A tyrosine flanked by the two cysteines of a Cys-Pro-Tyr-Cys motif marked the binding site on this thioredoxin family protein from Syntrophorhabdus aromaticivorans. The binder was a 63-residue minibinder with three helices. All structures were models, and every effect on binding described here came from calculation rather than laboratory measurement.

Target sequence: MKKAKKEDKPLILYFFTNYCPYCLAMDQDVLADRDIRTFLKNKAVYLRINADKRNDLTKFYSVRGYPTTSFLEPSGHRIIQIPGYIEKQDFRKVLAYATGKHYKTIGLMDFLKK

Starting binder sequence: MNMSREEVYEMLTKHYERTLKRWAERGYSKEQLEMSRFLFKRALKEMRALYRQAYNLQEHKNQ

Predicted complex (target, then binder):
């Protein structure tokens, strides 16, 4: 949180558990992608959170299923929280949605349909 | 035994709808669930990893 605010970057929290097939699929097919990794490194504060070890964080952020990806403003206010699998091309669009502040003017579903 | 592409689509869709029902019971909003369903349907078109999961969910016996 403090790092995101200091650098004016959104905070992106990826919540996963052990024994989660959709988490594994997302890790392998989406989050390992070179362009997505570079974007996350340069444009966001990205944290992987093992919910099996951090129940405090799943309670604080109201995470109720896995995978779940939370997008927060640098201030800590929630932009959007998306439960479930997100494929690579859509994940790129959601990243642009959050970092480009498009959420201030359009809903995510309409943004993805462009 | 090989499943057709349509059988894979139906099985993954059915499994995900059960997951969404469980998530609704746990307190995710209708908007969150609608978004998750929307994104999952788009992902089914790009599904190589999800095809492997469909085979694992089918009663594949192996054992």
């Amino acid at each position: 949180m403090k790092k995101a605010k200091k650098e004016d970057k959104p905070l992106i929290l990826y919540f996963f558990t052990n024994y989660c097939p959709y988490c594994l699929a997302m890790d392998q097919d989406v989050l390992a992608d070179r362009d997505i990794r570079t974007f996350l490194k340069n444009k966001a504060v990205y944290l992987r959170i093992n919910a099996d070890k951090r129940n405090d964080l799943t309670k604080f952020y109201s995470v109720r299923g896995y995978p779940t990806t939370s997008f927060l403003e640098p201030s800590g206010h929630r932009i959007i929280q998306i439960p479930g699998y997100i494929e690579k091309q859509d994940f790129r669009k959601v990243l642009a949605y959050a970092t480009g502040k498009h959420y201030k003017t359009i809903g995510l579903m309409d943004f993805l349909k462009k | 035994m090989n499943m057709s592409r349509e059988e894979v689509y139906e099985m993954l869709t059915k499994h995900y709808e059960r997951t969404l029902k469980r998530w609704a019971e746990r307190g995710y909003s209708k908007e969150q669930l609608e978004m998750s369903r929307f994104l999952f349907k788009r992902a089914l078109k790009e599904m190589r990893a999800l095809y492997r999961q469909a085979y694992n969910l089918q009663e594949h016996k192996n054992q």

At the start, binder helices 1 and 3 met that tyrosine, target Y22, while helix 2 ran past target P83 toward L108, M109 and L112. Each variant was built from the best design so far and compared with it.

The first variant combined W23F, M35L and Q53L. In helix 1, W23 had covered target G65, Y66, P83 and G84; M35 in helix 2 had touched target L108 and M109, and Q53 in helix 3 target Y22. Predicted binding was stronger, and all three were kept. F23 gave up Y66, but L35 added target I80 and I82, and L53 added target A25 and Y85. Broader nonpolar contact may explain the gain.

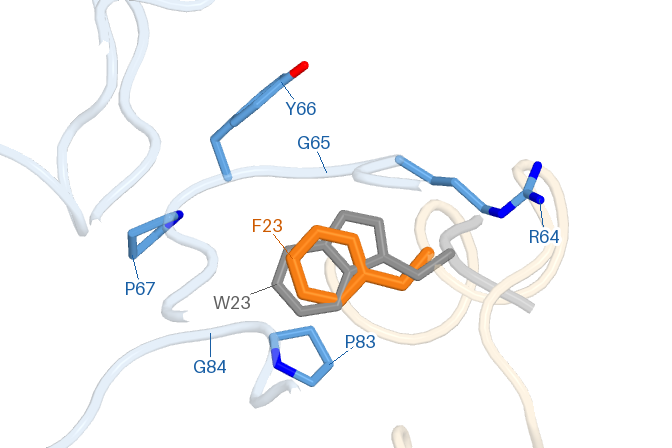
W23F near target G65, Y66, P83 and G84, with the old side chain gray, the new one orange and target residues blue. The close-ups each come from a single predicted structure, whose polar contacts are dashed; the description keeps to bonds found in a majority of the models.

Y16D and R52K replaced a tyrosine that leaned on target Y22 and hydrogen-bonded to the Y85 backbone, and an arginine salt-bridged to target D29. The pair was expected to reduce affinity and was dropped. D16 only grazed Y22, and K52 held no lasting contact, suggesting that positive charge alone could not replace arginine's broad guanidinium group.

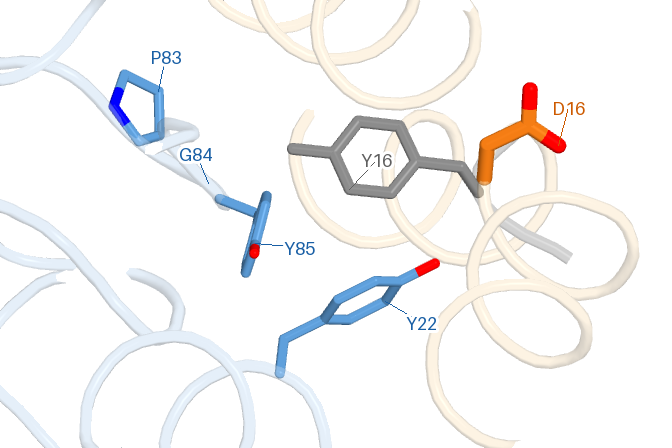
Y16D beside target Y22 and Y85.

Next came R26D, Y28P, L39W and N56Y. Binder R26 and the loop residue Y28 had hydrogen-bonded to the target backbone around R64, L39 had rested on target I86, D90 and L112, and N56 on target L24. Predicted binding was far weaker. No reliable complex emerged, so crowding by the bulkier rings and distortion of the loop by proline remained only possibilities.

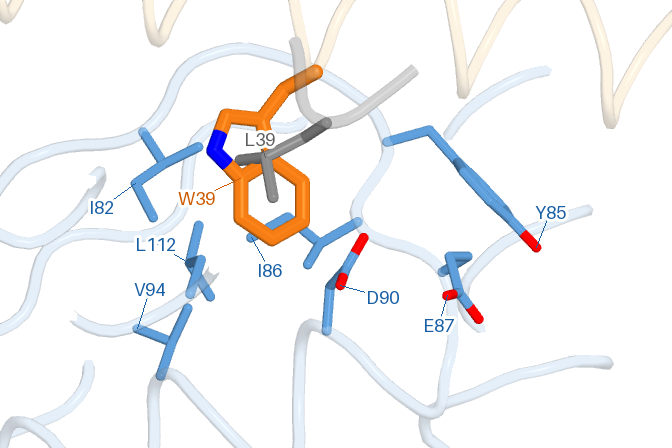
L39W among target I86, D90 and L112.

T19V, Y28F, E46N and H60Y were tried together. Binder T19 had touched target Y22, Y28 had hydrogen-bonded to target R64, G65 and T68, E46 had sat near the like-charged target E87, and H60 had met target P21. The set was expected to enhance affinity and became the best design so far. V19 scarcely reached Y22, and F28 lay against R64, G65 and P83 without its former hydrogen bonds. Y60 added target Y19, while binder R48 gained a salt bridge to target D29. Relief of charge repulsion by N46 and the larger ring at 60 plausibly helped, though neither was tested alone.

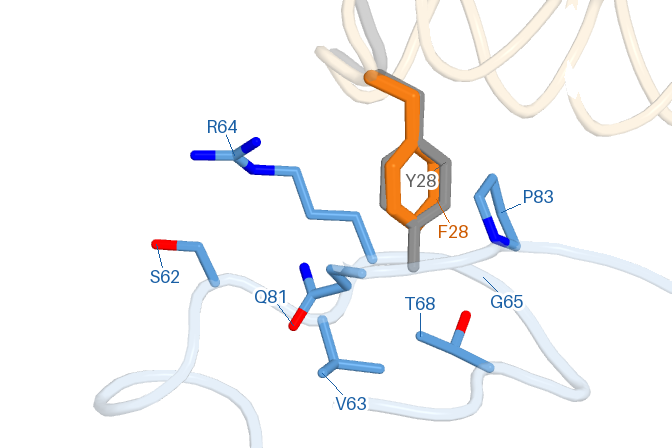
Y28F near target R64, G65, T68 and P83.

Another variant carried L35I, M47K, L53Q and Y60H. L35 had contacted target I80, I82 and L108; L53, target Y22, A25 and Y85; and Y60, target Y19 and P21. M47 had no regular partner. Predicted binding fell sharply. H60 kept its partners and K47 found none, but I35 touched only target M109 and Q53 only Y85, so thinner hydrophobic coverage was a likely cause.

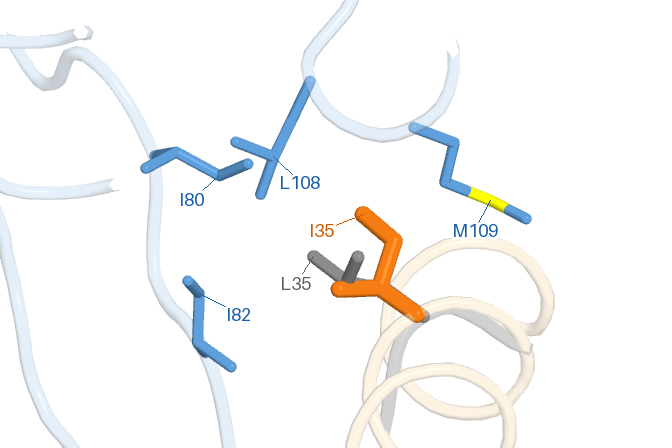
L35I near target I80, I82, L108 and M109.

S36R, R42Q, R48N and R52K altered a serine hydrogen-bonded to the target P83 backbone and arginines salt-bridged to target D90 (R42) or D29 (R48 and R52). A large loss of affinity was predicted. The binder could not be placed reliably; perhaps the acidic residues lost their partners, or arginine was too large for the serine's place.

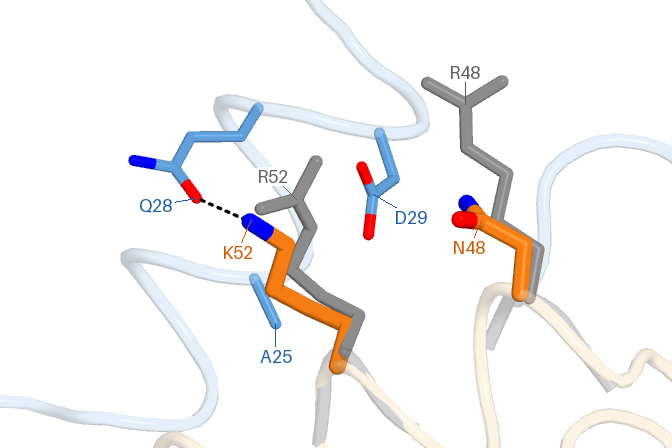
R52K and R48N facing target A25, Q28 and D29.

Q32I and Y60F removed an amide hydrogen-bonded to the target Q81 backbone and the hydroxyl of the ring beside target Y19 and P21. Predicted binding was weaker. F60 kept both neighbours, whereas I32 touched target P83 but could not form the side-chain hydrogen bond. That loss, along with the R48 salt bridge, may have contributed.

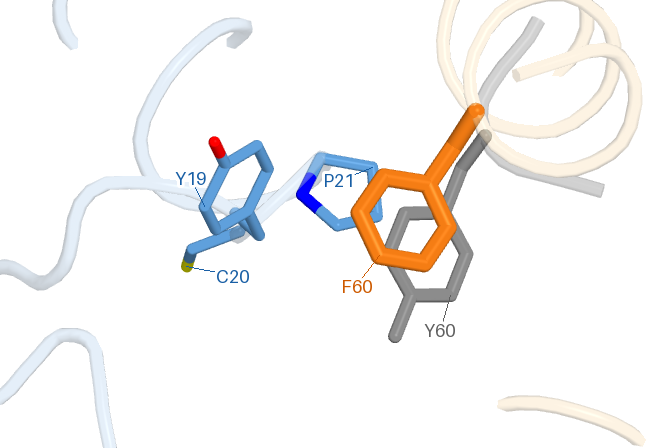
Y60F beside target Y19 and P21.

F28L, R52G and Q63L changed the ring against target R64, G65 and P83, an arginine spanning target A25, Q28 and D29, and a terminal residue brushing target Y19. These substitutions were expected to reduce affinity. L28 lost G65, G52 hardly reached D29, and L63 made no stable contact. With the R48 salt bridge also gone, D29 was left without a charged partner, a plausible cost.

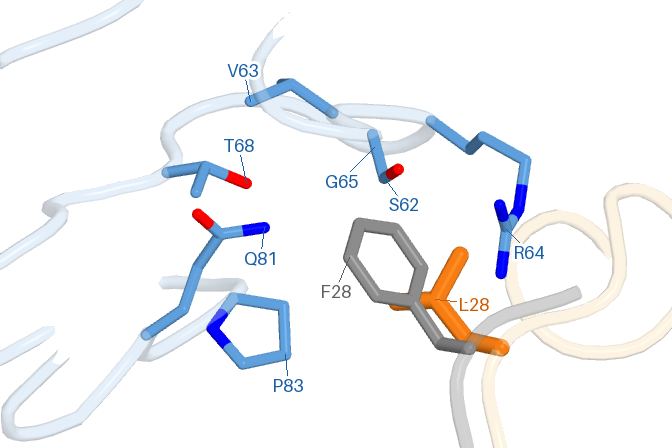
F28L near target R64, G65 and P83.

In H15Y, Y16Q and Y60L, the first two original residues had both touched target Y22, H15 with a hydrogen bond, and Y60 had met target Y19 and P21. Predicted binding was essentially unchanged, and the variant was not adopted. Y15 lay against Y22, Q16 now hydrogen-bonded to it, and L60 retained both partners. The new side chains apparently shared out the old roles.

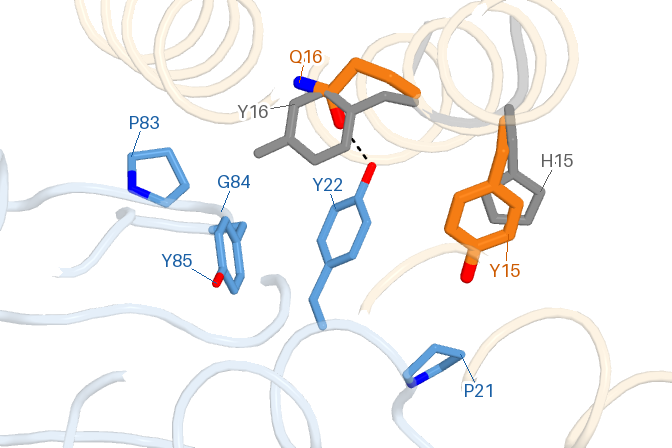
Y16Q and H15Y around target Y22 and Y85.

R26K, L57F and Y60F involved an arginine with a backbone hydrogen bond to target R64, a leucine grazing target P21, and the tyrosine at target Y19 and P21. The model gave weaker binding. K26 still touched R64 but lost the hydrogen bond, and F57 found no steady partner. Y60F again featured in a loss, though its preserved contacts offered no explanation.

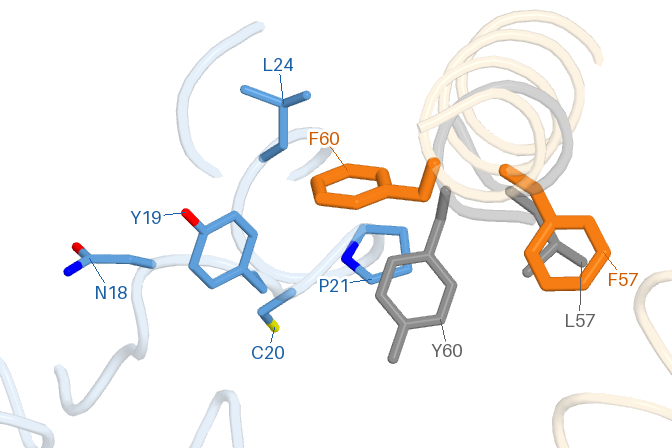
Y60F and L57F near target Y19, P21 and L24.

F23W and L39N changed the ring on target G65 and P83 and the leucine on target I86, D90 and L112. Expected affinity stayed about level, and neither was kept. W23 reached target Y66 and G84 as well, while N39 made only glancing contacts. The larger ring may have offset the missing leucine.

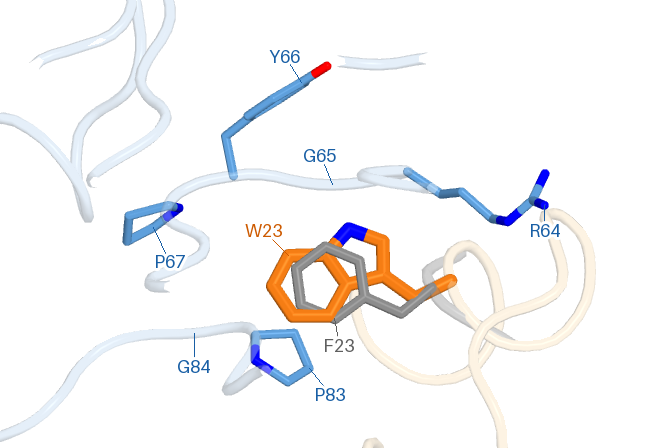
F23W over target G65, Y66, P83 and G84.

V19A, F38R and R42T followed. V19 had skimmed target Y22, F38 had covered target M109, L112 and K113, and R42 had bonded to target D90 and the L112 backbone. Predicted binding weakened. A19 lost contact, R38 retained only M109, and T42 barely reached D90. Helix 2 had shed both nonpolar contact and a salt bridge, probably the main costs.

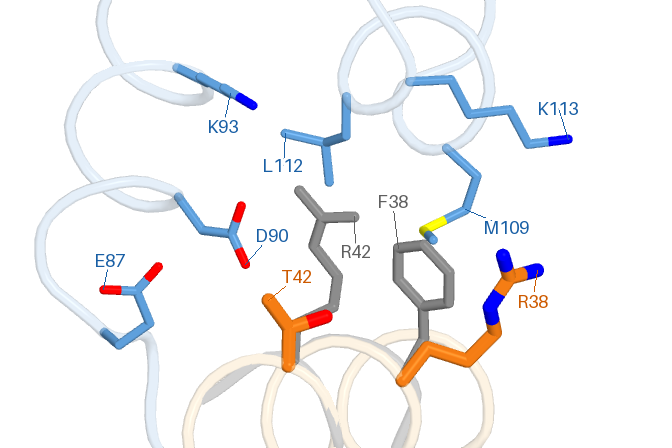
F38R and R42T near target D90, M109, L112 and K113.

L39D and N56S replaced the leucine at target I86, D90 and L112 and an asparagine that touched target P21 and L24 and hydrogen-bonded to target Q28. The pair was expected to reduce affinity greatly. No dependable binding mode was found. Since neutral asparagine had been tolerated at 39 alongside F23W, a negative charge beside D90 was a reasonable suspect, as was the shorter reach of S56.

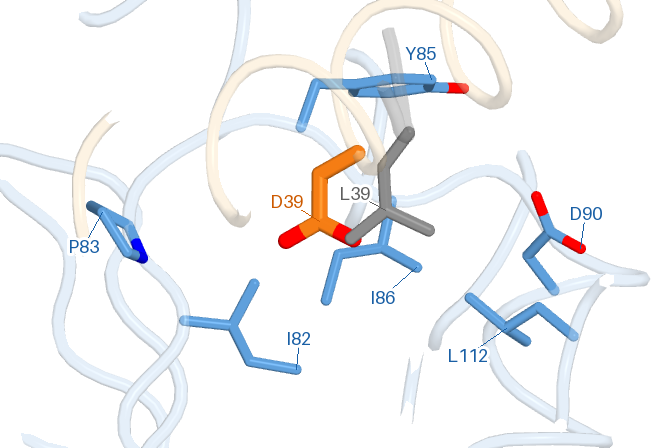
L39D near target I86, D90 and L112, with the variant laid onto the earlier design's pose.

L12Q, R42I and L57Y altered leucines at the fringes of target Y22 and P21, plus the arginine paired with target D90. Predicted binding was much weaker, with no trustworthy placement of the binder. Isoleucine cannot form a salt bridge, which fitted the other losses involving R42, although the leucines might also have supported the binder's fold.

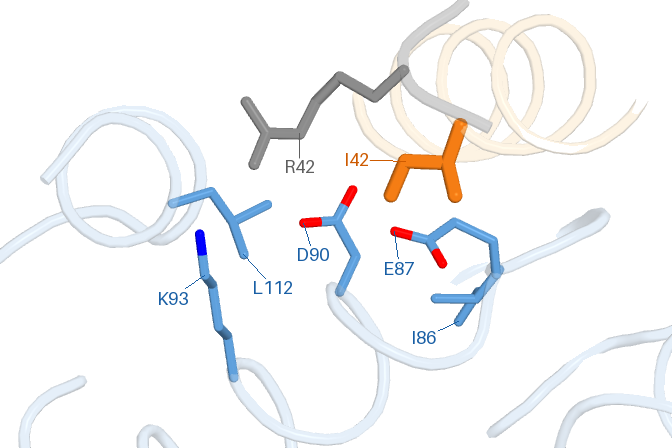
R42I near target D90, K93 and L112, with the variant laid onto the earlier design's pose.

H15D and L35M changed the histidine hydrogen-bonded to target Y22 and the leucine against target I80, I82 and L108. Predicted binding was stronger, making this the best design so far. D15 kept a hydrogen bond to Y22, binder V19 settled against that ring, and the restored M35 returned to target L108 and M109. A carboxylate is a good acceptor for a tyrosine hydroxyl, which may have helped. The reversal also suggested that leucine at 35 had not been essential to the first gain.

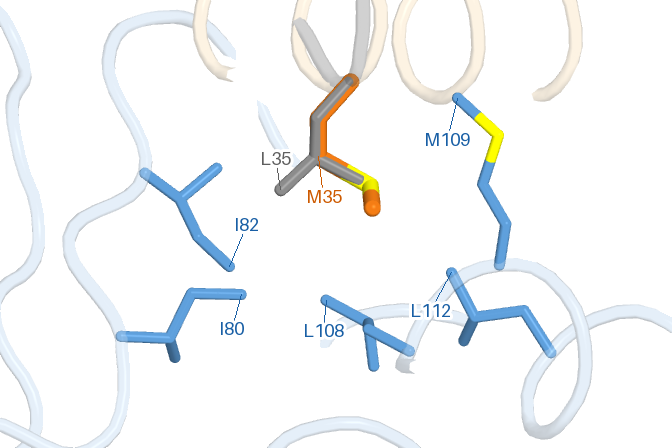
L35M among target I80, I82, L108 and M109.

D15L and R48G removed that acceptor for target Y22 and an arginine lying against target D29. A steep drop in affinity was predicted. L15 merely brushed Y22, G48 had no lasting contact, and binder R52 and L53 slipped off target A25. The lost hydrogen bond and a helix 3 loosened by glycine could both have mattered.

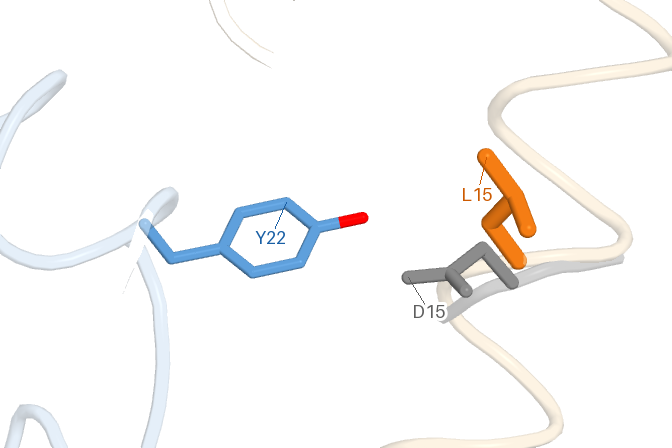
D15L beside target Y22.

F23Y, F38L and N56G changed the rings on target G65, P83 and G84 and on target M109, L112 and K113, and the asparagine bonded to target Q28. Predicted binding was far weaker. Y23 gained a hydrogen bond to the target Y66 backbone, but L38 kept only M109 and G56 lost contact. Binder L39 and R42 also let go of L112, suggesting that the new bond could not offset the contact lost elsewhere.

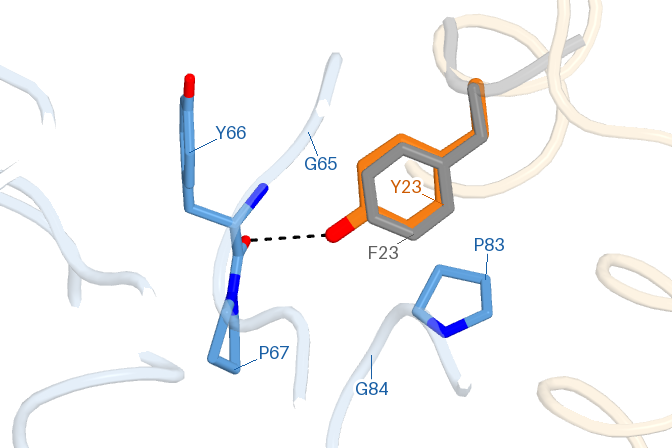
F23Y near target G65, Y66, P83 and G84.

The best design overall was the one produced by H15D and L35M. It differed from the start by H15D, T19V, W23F, Y28F, E46N, Q53L and H60Y, and its predicted binding was far stronger, with a confidently modelled interface.

Final binder sequence: MNMSREEVYEMLTKDYERVLKRFAERGFSKEQLEMSRFLFKRALKNMRALYRLAYNLQEYKNQ

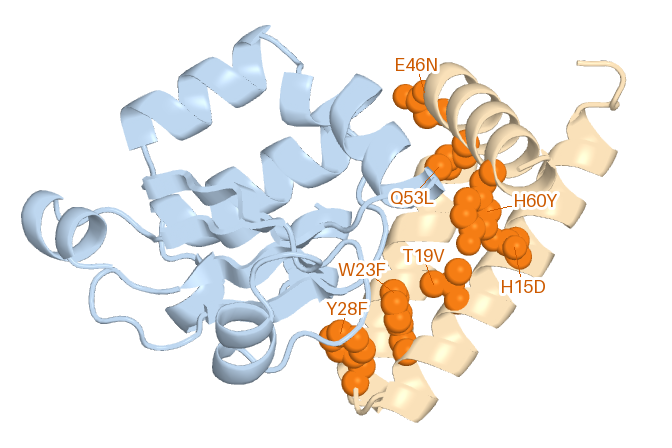
The final complex, with the target pale blue, the binder pale orange and side chains that differ from the start as orange spheres.

Although no substitution was tested alone, the predictions favored surrounding target Y22 with a hydrogen-bonding partner at binder position 15 and nonpolar contact from Y16, V19, F40 and L53. They favored aromatic rings at binder 23 and 28 over target G65 and P83, with Q32 and S36 bonding to the nearby target backbone. The patch around target L108, M109 and L112 suited methionine or leucine at 35, phenylalanine at 38 and leucine at 39. Arginines at 42, 48 and 52 complemented target D90 and D29, while N56 served target Q28 and Y60 covered target Y19 and P21. The predictions argued against replacing those arginines, shrinking F38 or N56, putting glycine in helix 3, or placing acidic side chains near target D90 and E87.